The target is the tRNA threonylcarbamoyladenosine biosynthesis protein TsaE from unclassified Deltaproteobacteria.

Target sequence: MQITTKSVAETQKFAAALAKKLKRGDIIALTGELGAGKTCLVQGLANGLHIKKKYYVNSPTFTILNIYEGGRYSVYHFDWYRLTSSGAAIDVGLEEYFDGDGISVIEWAEKFPDLLPKRTIWIKMEAVTKTKRKITYAI

Starting nanobody binder, numbered sequentially: DVQLVESGGGVVQPGGSLRLSCVASGYTVRFLLMGWYRQAPGKEREKVAHIVSPSVIFYADSAKGRFTISRDESKNTVYLQMNSLRPEDTAAYYCRAFRQETVETYWGQGTLVTVSS

Here is the predicted structure of the unmutated complex.
């Protein structure tokens, strides 16, 4: 399926609606170039899951993993951008989070696709213009 | 850099209990992904338990219901309370820390647990 959003607010609204369909243990793999809106989508997911407002959802590029609690599900927010090998991603932890009680969301998931189970929901984001995003997904 | 020192291993009878301690230095356990691993003779090292925060804890199936991981930030220490011990729990137990900022793994030297009559 594919949609085009015209603003940050539309991308976040789409993500909040997607969040209503999520179940415990779901895994979302985000792909797209830098600035394609991946973190904006995660902000919308967190909003739709009613994550506590004290959490500032930003890209965990530096920390690799941020955890947000207090909503319908905890969110395990990964960013694989800085990782140079699949061994490093394994060292952060995989099955602990994927088989846990929360929702896993991985930015730059295309770096190590073989680490992800077949149940993974892949979402591709592309910047069409400064404000428009094309979102491709299979849910 | 980060150094980990385990203690609390020993010899115990089946059904007994032990509490392992891992004292960290060089960095706060608050910002480390901390866990316990074990390695029985002739086997590969395996995960036992992992703590991210007081509310985000993971256990291997073999540990669930018998082992409890906890963290004391004031002592910079992570614990593994092991109850209802079995002979198959016999192993060297290792503390592991992962520092996300540097993508670095640190291991302690291990503490030996022997469960036998």
């Amino acid at each position: 399926m594919q949609i085009t959003t015209k603003s940050v607010a539309e991308t976040q609204k789409f993500a909040a609606a997607l969040a209503k369909k999520l179940k415990r243990g779901d895994i979302i793999a985000l792909t797209g170039e830098l600035g394609a809106g991946k973190t904006c989508l995660v902000q919308g997911l967190a909003n739709g899951l009613h994550i506590k407002k004290k959490y500032y959802v930003n890209s965990p590029t530096f920390t690799i993993l941020n955890i947000y609690e207090g909503g319908r599900y905890s969110v395990y927010h990964f960013d694989w951008y800085r990782l140079t090998s699949s061994g490093a991603a394994i060292d952060v932890g995989l099955e602990e989070y994927f088989d846990g009680d929360g929702i896993s969301v991985i930015e730059w998931a295309e770096k190590f696709p073989d680490l992800l189970p077949k149940r993974t929901i892949w979402i591709k984001m592309e910047a069409v213009t400064k404000t428009k995003r094309k979102i491709t997904y299979a849910i | 850099d980060v150094q980990l020192v385990e203690s609390g291993g020993g010899v115990v009878q089946p059904g007994g209990s032990l509490r392992l301690s891992c004292v960290a230095s060089g960095y706060t356990v608050r910002f480390l992904l901390m866990g316990w691993y074990r390695q029985a003779p002739g086997k590969e090292r395996e995960k036992v338990a992992h703590i991210v925060s007081p509310s985000v804890i993971f256990y291997a199936d073999s540990a669930k219901g018998r082992f409890t991981i906890s963290r004391d930030e004031s002592k910079n220490t992570v614990y593994l309370q092991m109850n209802s011990l079995r002979p198959e729990d016999t192993a060297a137990y290792y503390c592991r820390a992962f520092r996300q900022e540097t993508v670095e793994t640190y291991w302690g030297q291990g503490t030996l647990v022997t469960v036998s009559s």

All structures and binding effects here were computed rather than measured, and may be mistaken.

## Design 1: S53T+E101D

Predicted binding strength for S53T+E101D seemed about level with the starting design, which was kept. In the binder's CDR2, Thr53 only grazed target Glu69, as serine had. In CDR3, Asp101 preserved the backbone hydrogen bond to target Arg82, although binder Arg96 lost its salt bridge with target Asp91.

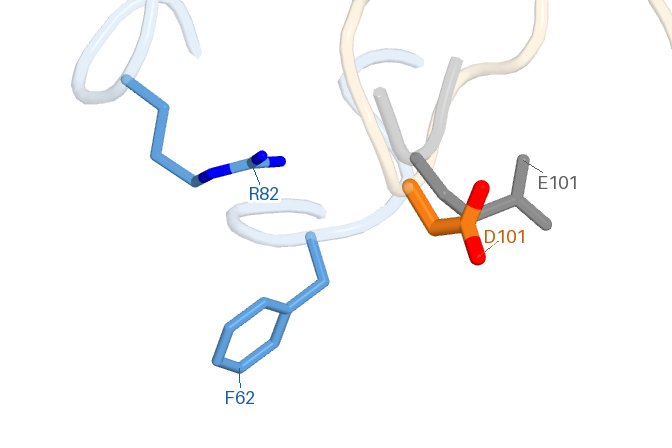
E101D beside target Phe62 and Arg82, with the old side chain gray, the new one orange and target residues blue. Here and below, any dashes link polar atoms that lie close in one sampled model; the discussion ignores those that don't recur across predictions.

## Design 2: S53N+F98Y

With S53N+F98Y, the binder's modelled hold was looser, and the pair was dropped. Binder Phe98 had rested against target Asp91 and Val92, while Ser53 hardly reached target Glu69. The variant could not be placed reliably, so contacts did not reveal which replacement was responsible.

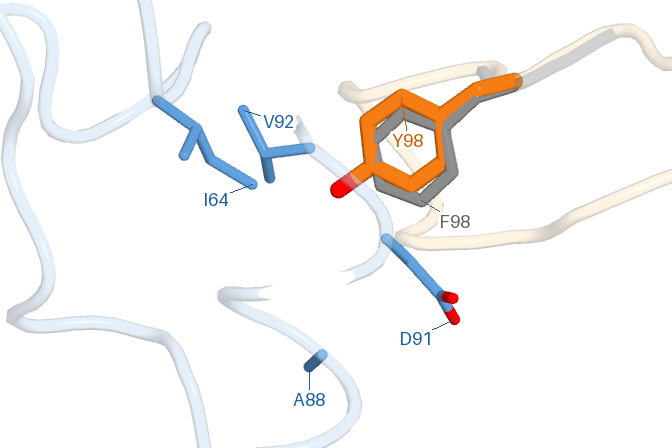
F98Y laid onto the earlier pose, with target Ile64, Ala88, Asp91 and Val92.

## Design 3: S53T+V103A

Once the binder acquired S53T+V103A, the complex was predicted to be about as stable as before, so neither was adopted. Binder Thr53 packed against target Glu69 and hydrogen-bonded to it. Ala103 gave up valine's contact with target Leu83, and binder Glu101 lost its backbone bond to target Arg82. Gains and losses may have cancelled.

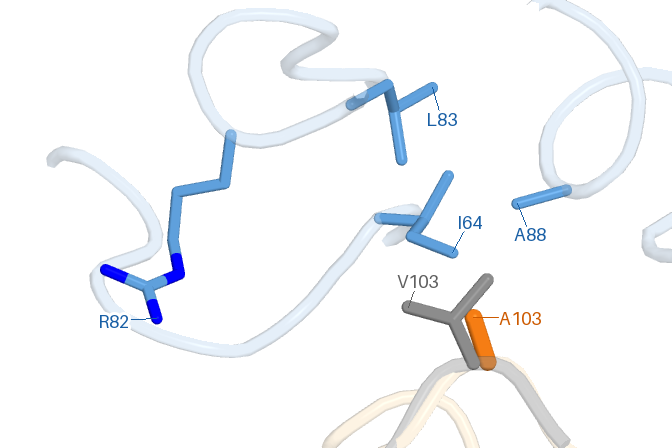
V103A among target Ile64, Arg82, Leu83 and Ala88.

## Design 4: E101L

The E101L replacement decreased the binder's computed affinity and was set aside. Binder Glu101 had bonded to target Arg82 through its backbone, and no dependable pose emerged for leucine. An acidic side chain may suit the neighborhood of that arginine better than a hydrophobic one.

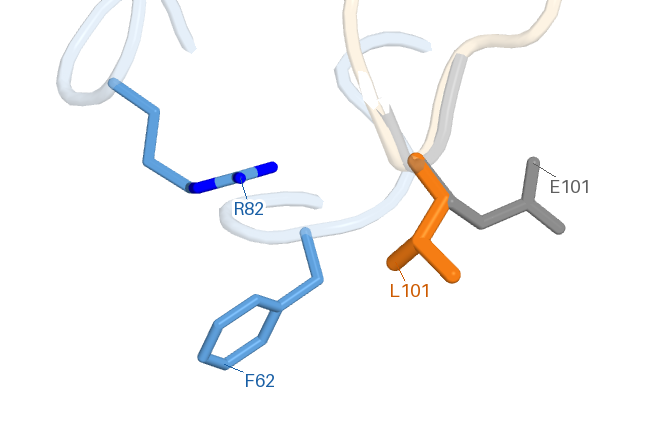
E101L near target Phe62 and Arg82.

## Design 5: V52P+V103I

After V52P+V103I, predicted affinity was higher, making this the best design so far. Binder Pro52 kept valine's contact with target Ile67 and added Tyr97. The larger Ile103 reached beyond target Leu83 to loop residues Ile64 and Arg82, and binder Leu33 settled against target Val92. Broader nonpolar packing probably helped, though neither replacement was tested alone.

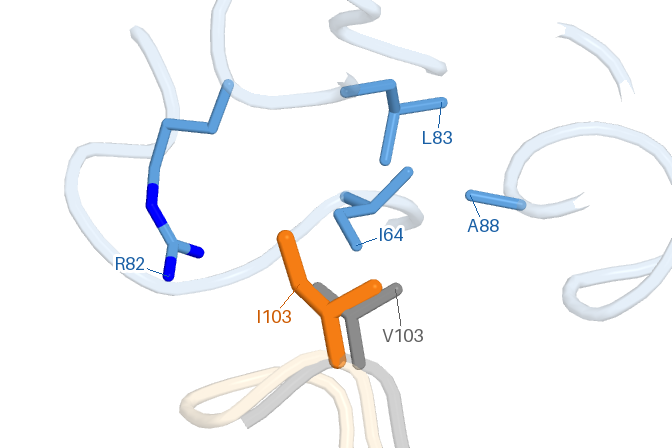
V103I among target Ile64, Arg82, Leu83 and Ala88.

## Design 6: S53T

S53T was predicted to improve binding and was carried forward. Binder Ser53 by now hydrogen-bonded to target Glu69. Threonine retained that bond and also packed against target Ile67, plausibly through its extra methyl group, although binder Leu33 lost its packing with target Val92. The earlier pairs containing S53T had shown no gain, so its value may have depended on the accompanying residues.

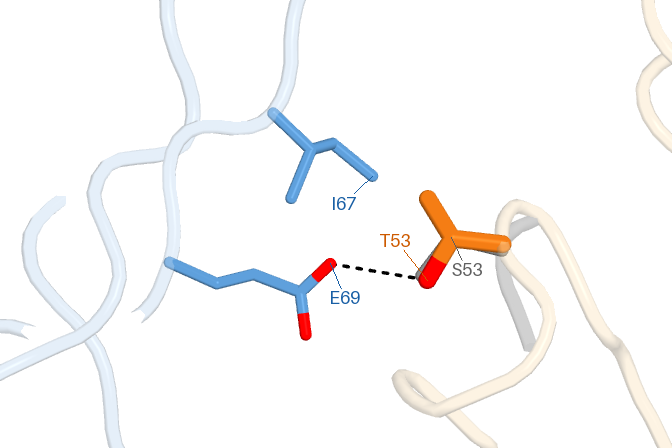
S53T beside target Ile67 and Glu69.

## Design 7: T53V

Modelled binding strength for T53V seemed lower than for the best design so far, and threonine stayed. Binder Val53 merely brushed target Ile67 and Glu69, and new contacts elsewhere did not compensate. Valine resembles threonine in shape but lacks its hydroxyl, which pointed to the lost hydrogen bond as the likely cause.

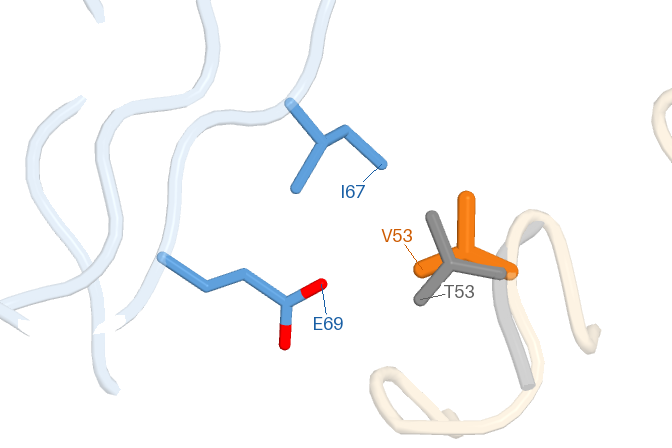
T53V beside target Ile67 and Glu69.

## Design 8: E101D+T105V

The effect of E101D+T105V was a tighter predicted hold, and both joined the best design so far. Binder Asp101 kept the backbone bond to target Arg82 but shed glutamate's packing against Phe62. Binder Val105 lay against target Asp91, which threonine had scarcely reached. That closer fit may have helped, but the two contributions were not separated.

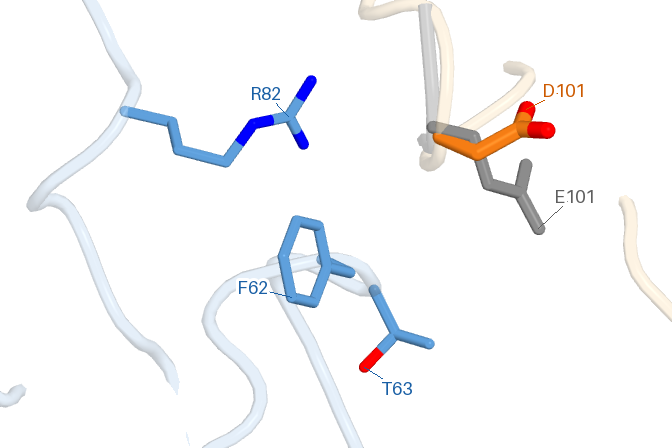
E101D with target Phe62, Thr63 and Arg82.

## Design 9: F31L+V56I

With F31L+V56I, the complex was expected to be about equally stable, and neither was retained. Binder position 31, in CDR1, had no lasting target contact with either side chain. Ile56 met target Glu69 as valine had, while binder Phe58 lost contact with target Tyr76 at no evident net cost.

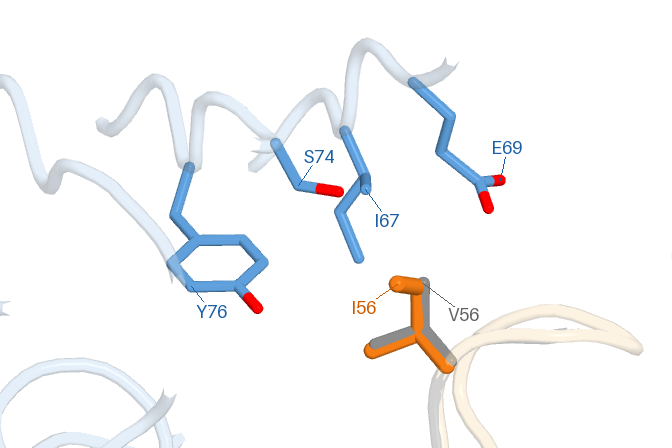
V56I with target Ile67, Glu69, Ser74 and Tyr76.

## Design 10: L33G+V105W

L33G+V105W greatly decreased the binder's predicted affinity and was discarded. Binder Leu33 had lightly touched target Leu65 and Val92, and Val105 had packed against target Asp91. Glycine may have left a gap, or tryptophan may have crowded the target helix, but the pose was too uncertain to tell.

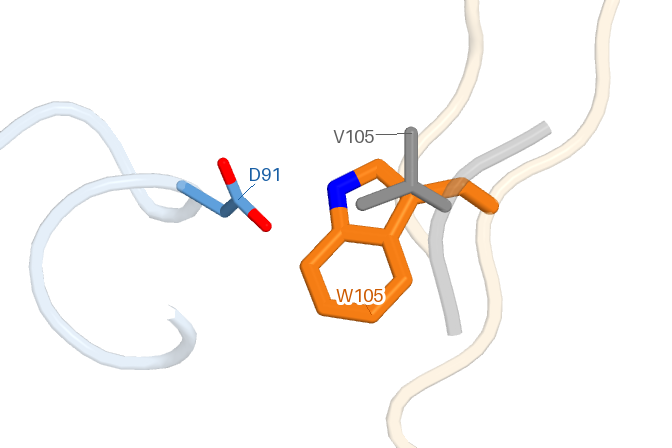
V105W beside target Asp91.

## Design 11: T28P+V56I

After T28P+V56I, computed affinity was about the same, and the best design so far stood. Neither residue at binder position 28 steadily engaged the target, and Ile56 again met target Glu69. Binder Leu33 gained packing with target Val92, while binder Phe58 and Ile103 lost theirs with target Tyr76 and Ile64, respectively.

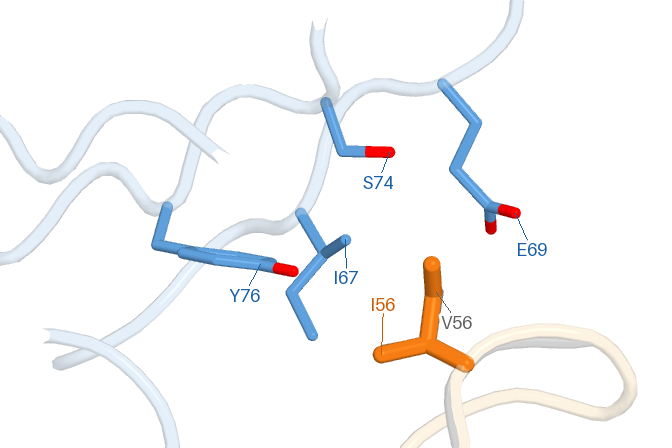
V56I near target Ile67, Glu69, Ser74 and Tyr76.

## Design 12: V56I

V56I alone made essentially no difference to predicted binding, so valine remained. Both binder side chains rested against target Glu69, suggesting that the extra carbon found nothing useful to cover.

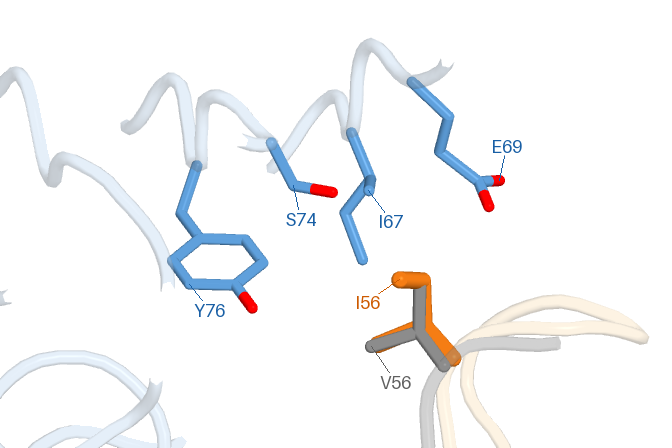
V56I alongside target Ile67, Glu69, Ser74 and Tyr76.

## Design 13: I103D+V105K

Predicted binding strength for I103D+V105K was far below that of the best design so far, and the pair was rejected. Binder Asp103 and Lys105 formed salt bridges with target Arg82 and Asp91, respectively. However, position 103 traded its packing against target Ile64, Arg82 and Leu83 for Ala88, and binder Asp101 lost its backbone bond. The charge pairs probably could not repay those losses and the cost of shedding water.

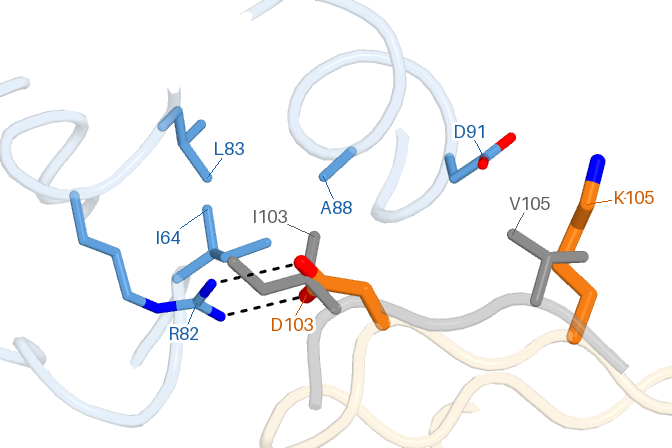
I103D+V105K with target Ile64, Arg82, Leu83, Ala88 and Asp91.

## Design 14: F98W+D101F

F98W+D101F left the modelled hold much looser and was not kept. Binder Trp98 retained target Val92 and reached Ile64, Leu65 and Leu94, but left Asp91. Binder Phe101 lay against target Thr63 without the backbone bond to Arg82. Binder Arg96 also lost its salt bridge, and Ile103 its contact with target Leu83. The added bulk may have displaced CDR3.

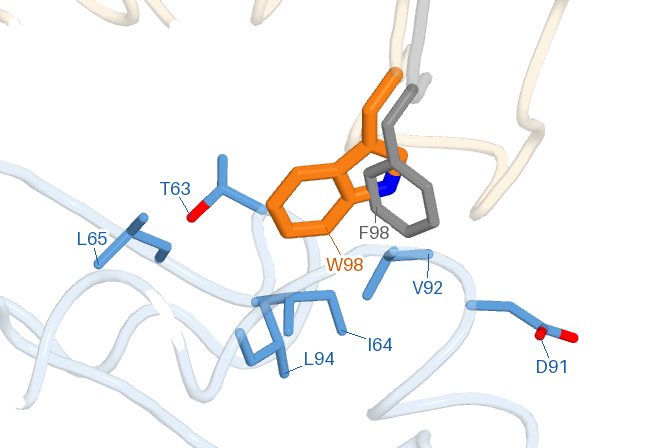
F98W among target Thr63, Ile64, Leu65, Asp91, Val92 and Leu94.

## Design 15: T53F+S55Q

With T53F+S55Q, the complex was predicted to be far less stable, so both were dropped. Binder Thr53 and Ser55 had each hydrogen-bonded to target Glu69, and neither successor did. Phe53 still contacted target Ile67, but binder Pro52 came away from target Ile67 and Tyr97. Small hydroxyl side chains appeared to fit this patch better.

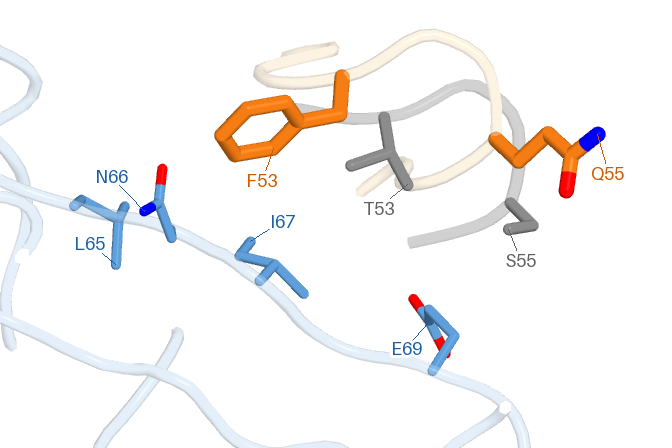
T53F+S55Q with target Leu65, Asn66, Ile67 and Glu69.

## Design 16: P52W+R96N

P52W+R96N sharply decreased the binder's expected affinity and went no further. No trustworthy pose was found. Tryptophan may have been too large for the place binder Pro52 occupied against target Ile67 and Tyr97, while neutral Asn96 could not reproduce arginine's salt bridge to target Asp91.

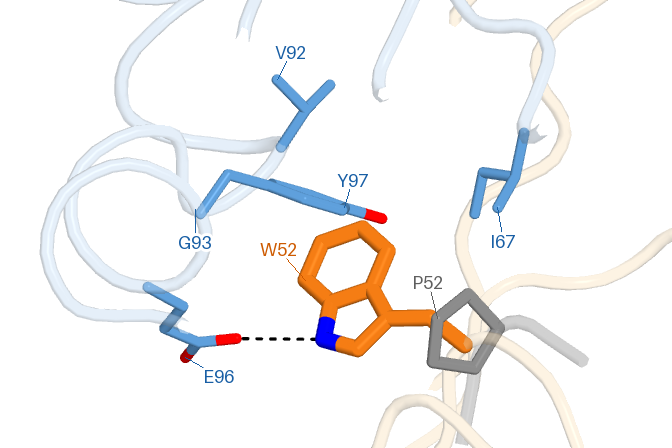
P52W with target Ile67, Val92, Gly93, Glu96 and Tyr97.

## Design 17: F58R+F98I

After F58R+F98I, predicted affinity was much lower, and both phenylalanines stayed. Binder Phe58 had covered target Tyr76, Glu96 and Tyr97, and binder Phe98 had covered target Asp91 and Val92. Losing these flat rings was a plausible cause, though the variant's placement remained unresolved.

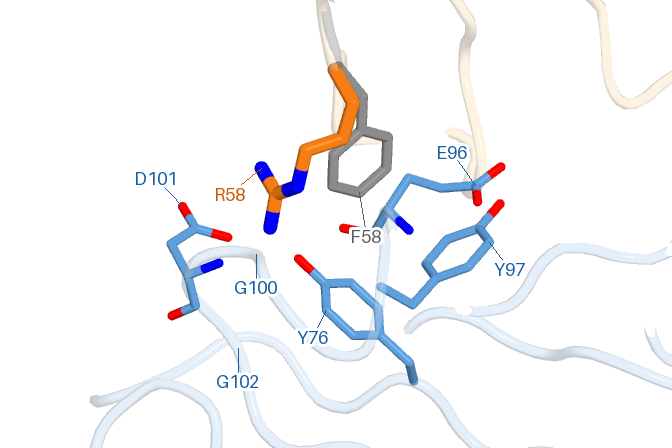
F58R laid onto the earlier pose, with target Tyr76, Glu96, Tyr97, Gly100, Asp101 and Gly102.

## Design 18: T53R+Q100Y

T53R+Q100Y was predicted to impair binding severely and was not adopted. Binder Thr53 had hydrogen-bonded to target Glu69, and binder Gln100 to the backbone of target Thr63 and Leu65. Larger side chains may have disrupted these bonds, but there was no reliable structure to confirm it.

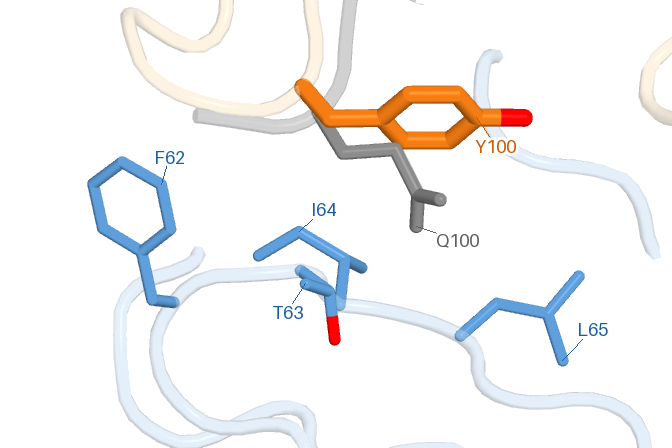
Q100Y with target Phe62, Thr63, Ile64 and Leu65.

## What the predictions favored

The best design overall was design 8, carrying V52P+S53T+E101D+V103I+T105V. Its predicted binding was far better than the starting design's, with moderate confidence in the modelled interface.

Final sequence: DVQLVESGGGVVQPGGSLRLSCVASGYTVRFLLMGWYRQAPGKEREKVAHIPTPSVIFYADSAKGRFTISRDESKNTVYLQMNSLRPEDTAAYYCRAFRQDTIEVYWGQGTLVTVSS

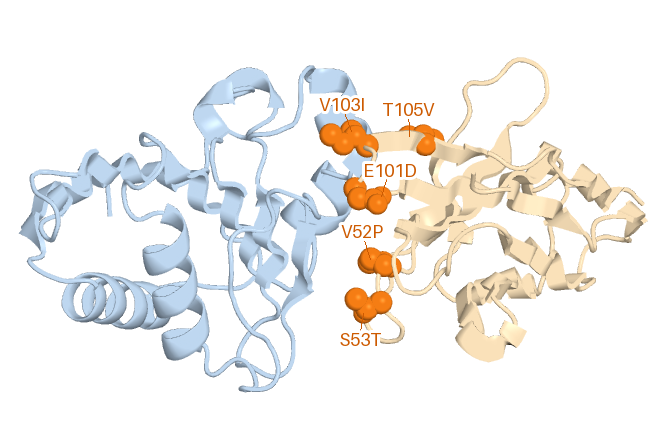
The final complex, with the target pale blue, the binder pale orange and side chains that differ from the start as orange spheres.

In the binder's CDR2, the predictions favored compact Pro52 against target Ile67 and Tyr97, small hydroxyl residues at 53 and 55 for target Glu69, and aromatic Phe58 over target Tyr76, Glu96 and Tyr97. Binder Lys47 formed salt bridges with target Glu95 and Glu96, and binder His50 hydrogen-bonded to the latter, though neither was varied.

In CDR3, they favored keeping Arg96 for target Asp91, Phe98 against that same helix, and the Gln100 amide for the target backbone. The best combination also had an acidic residue at binder position 101, its backbone bonded to target Arg82, and branched hydrophobic residues at 103 and 105.

The replacements tried at binder positions 28, 31 and 56 offered little. The predictions argued against removing the hydroxyl at 53, trading hydrophobic packing for charges, and putting bulky residues into established contacts, although the evidence on charge and bulk came from paired replacements.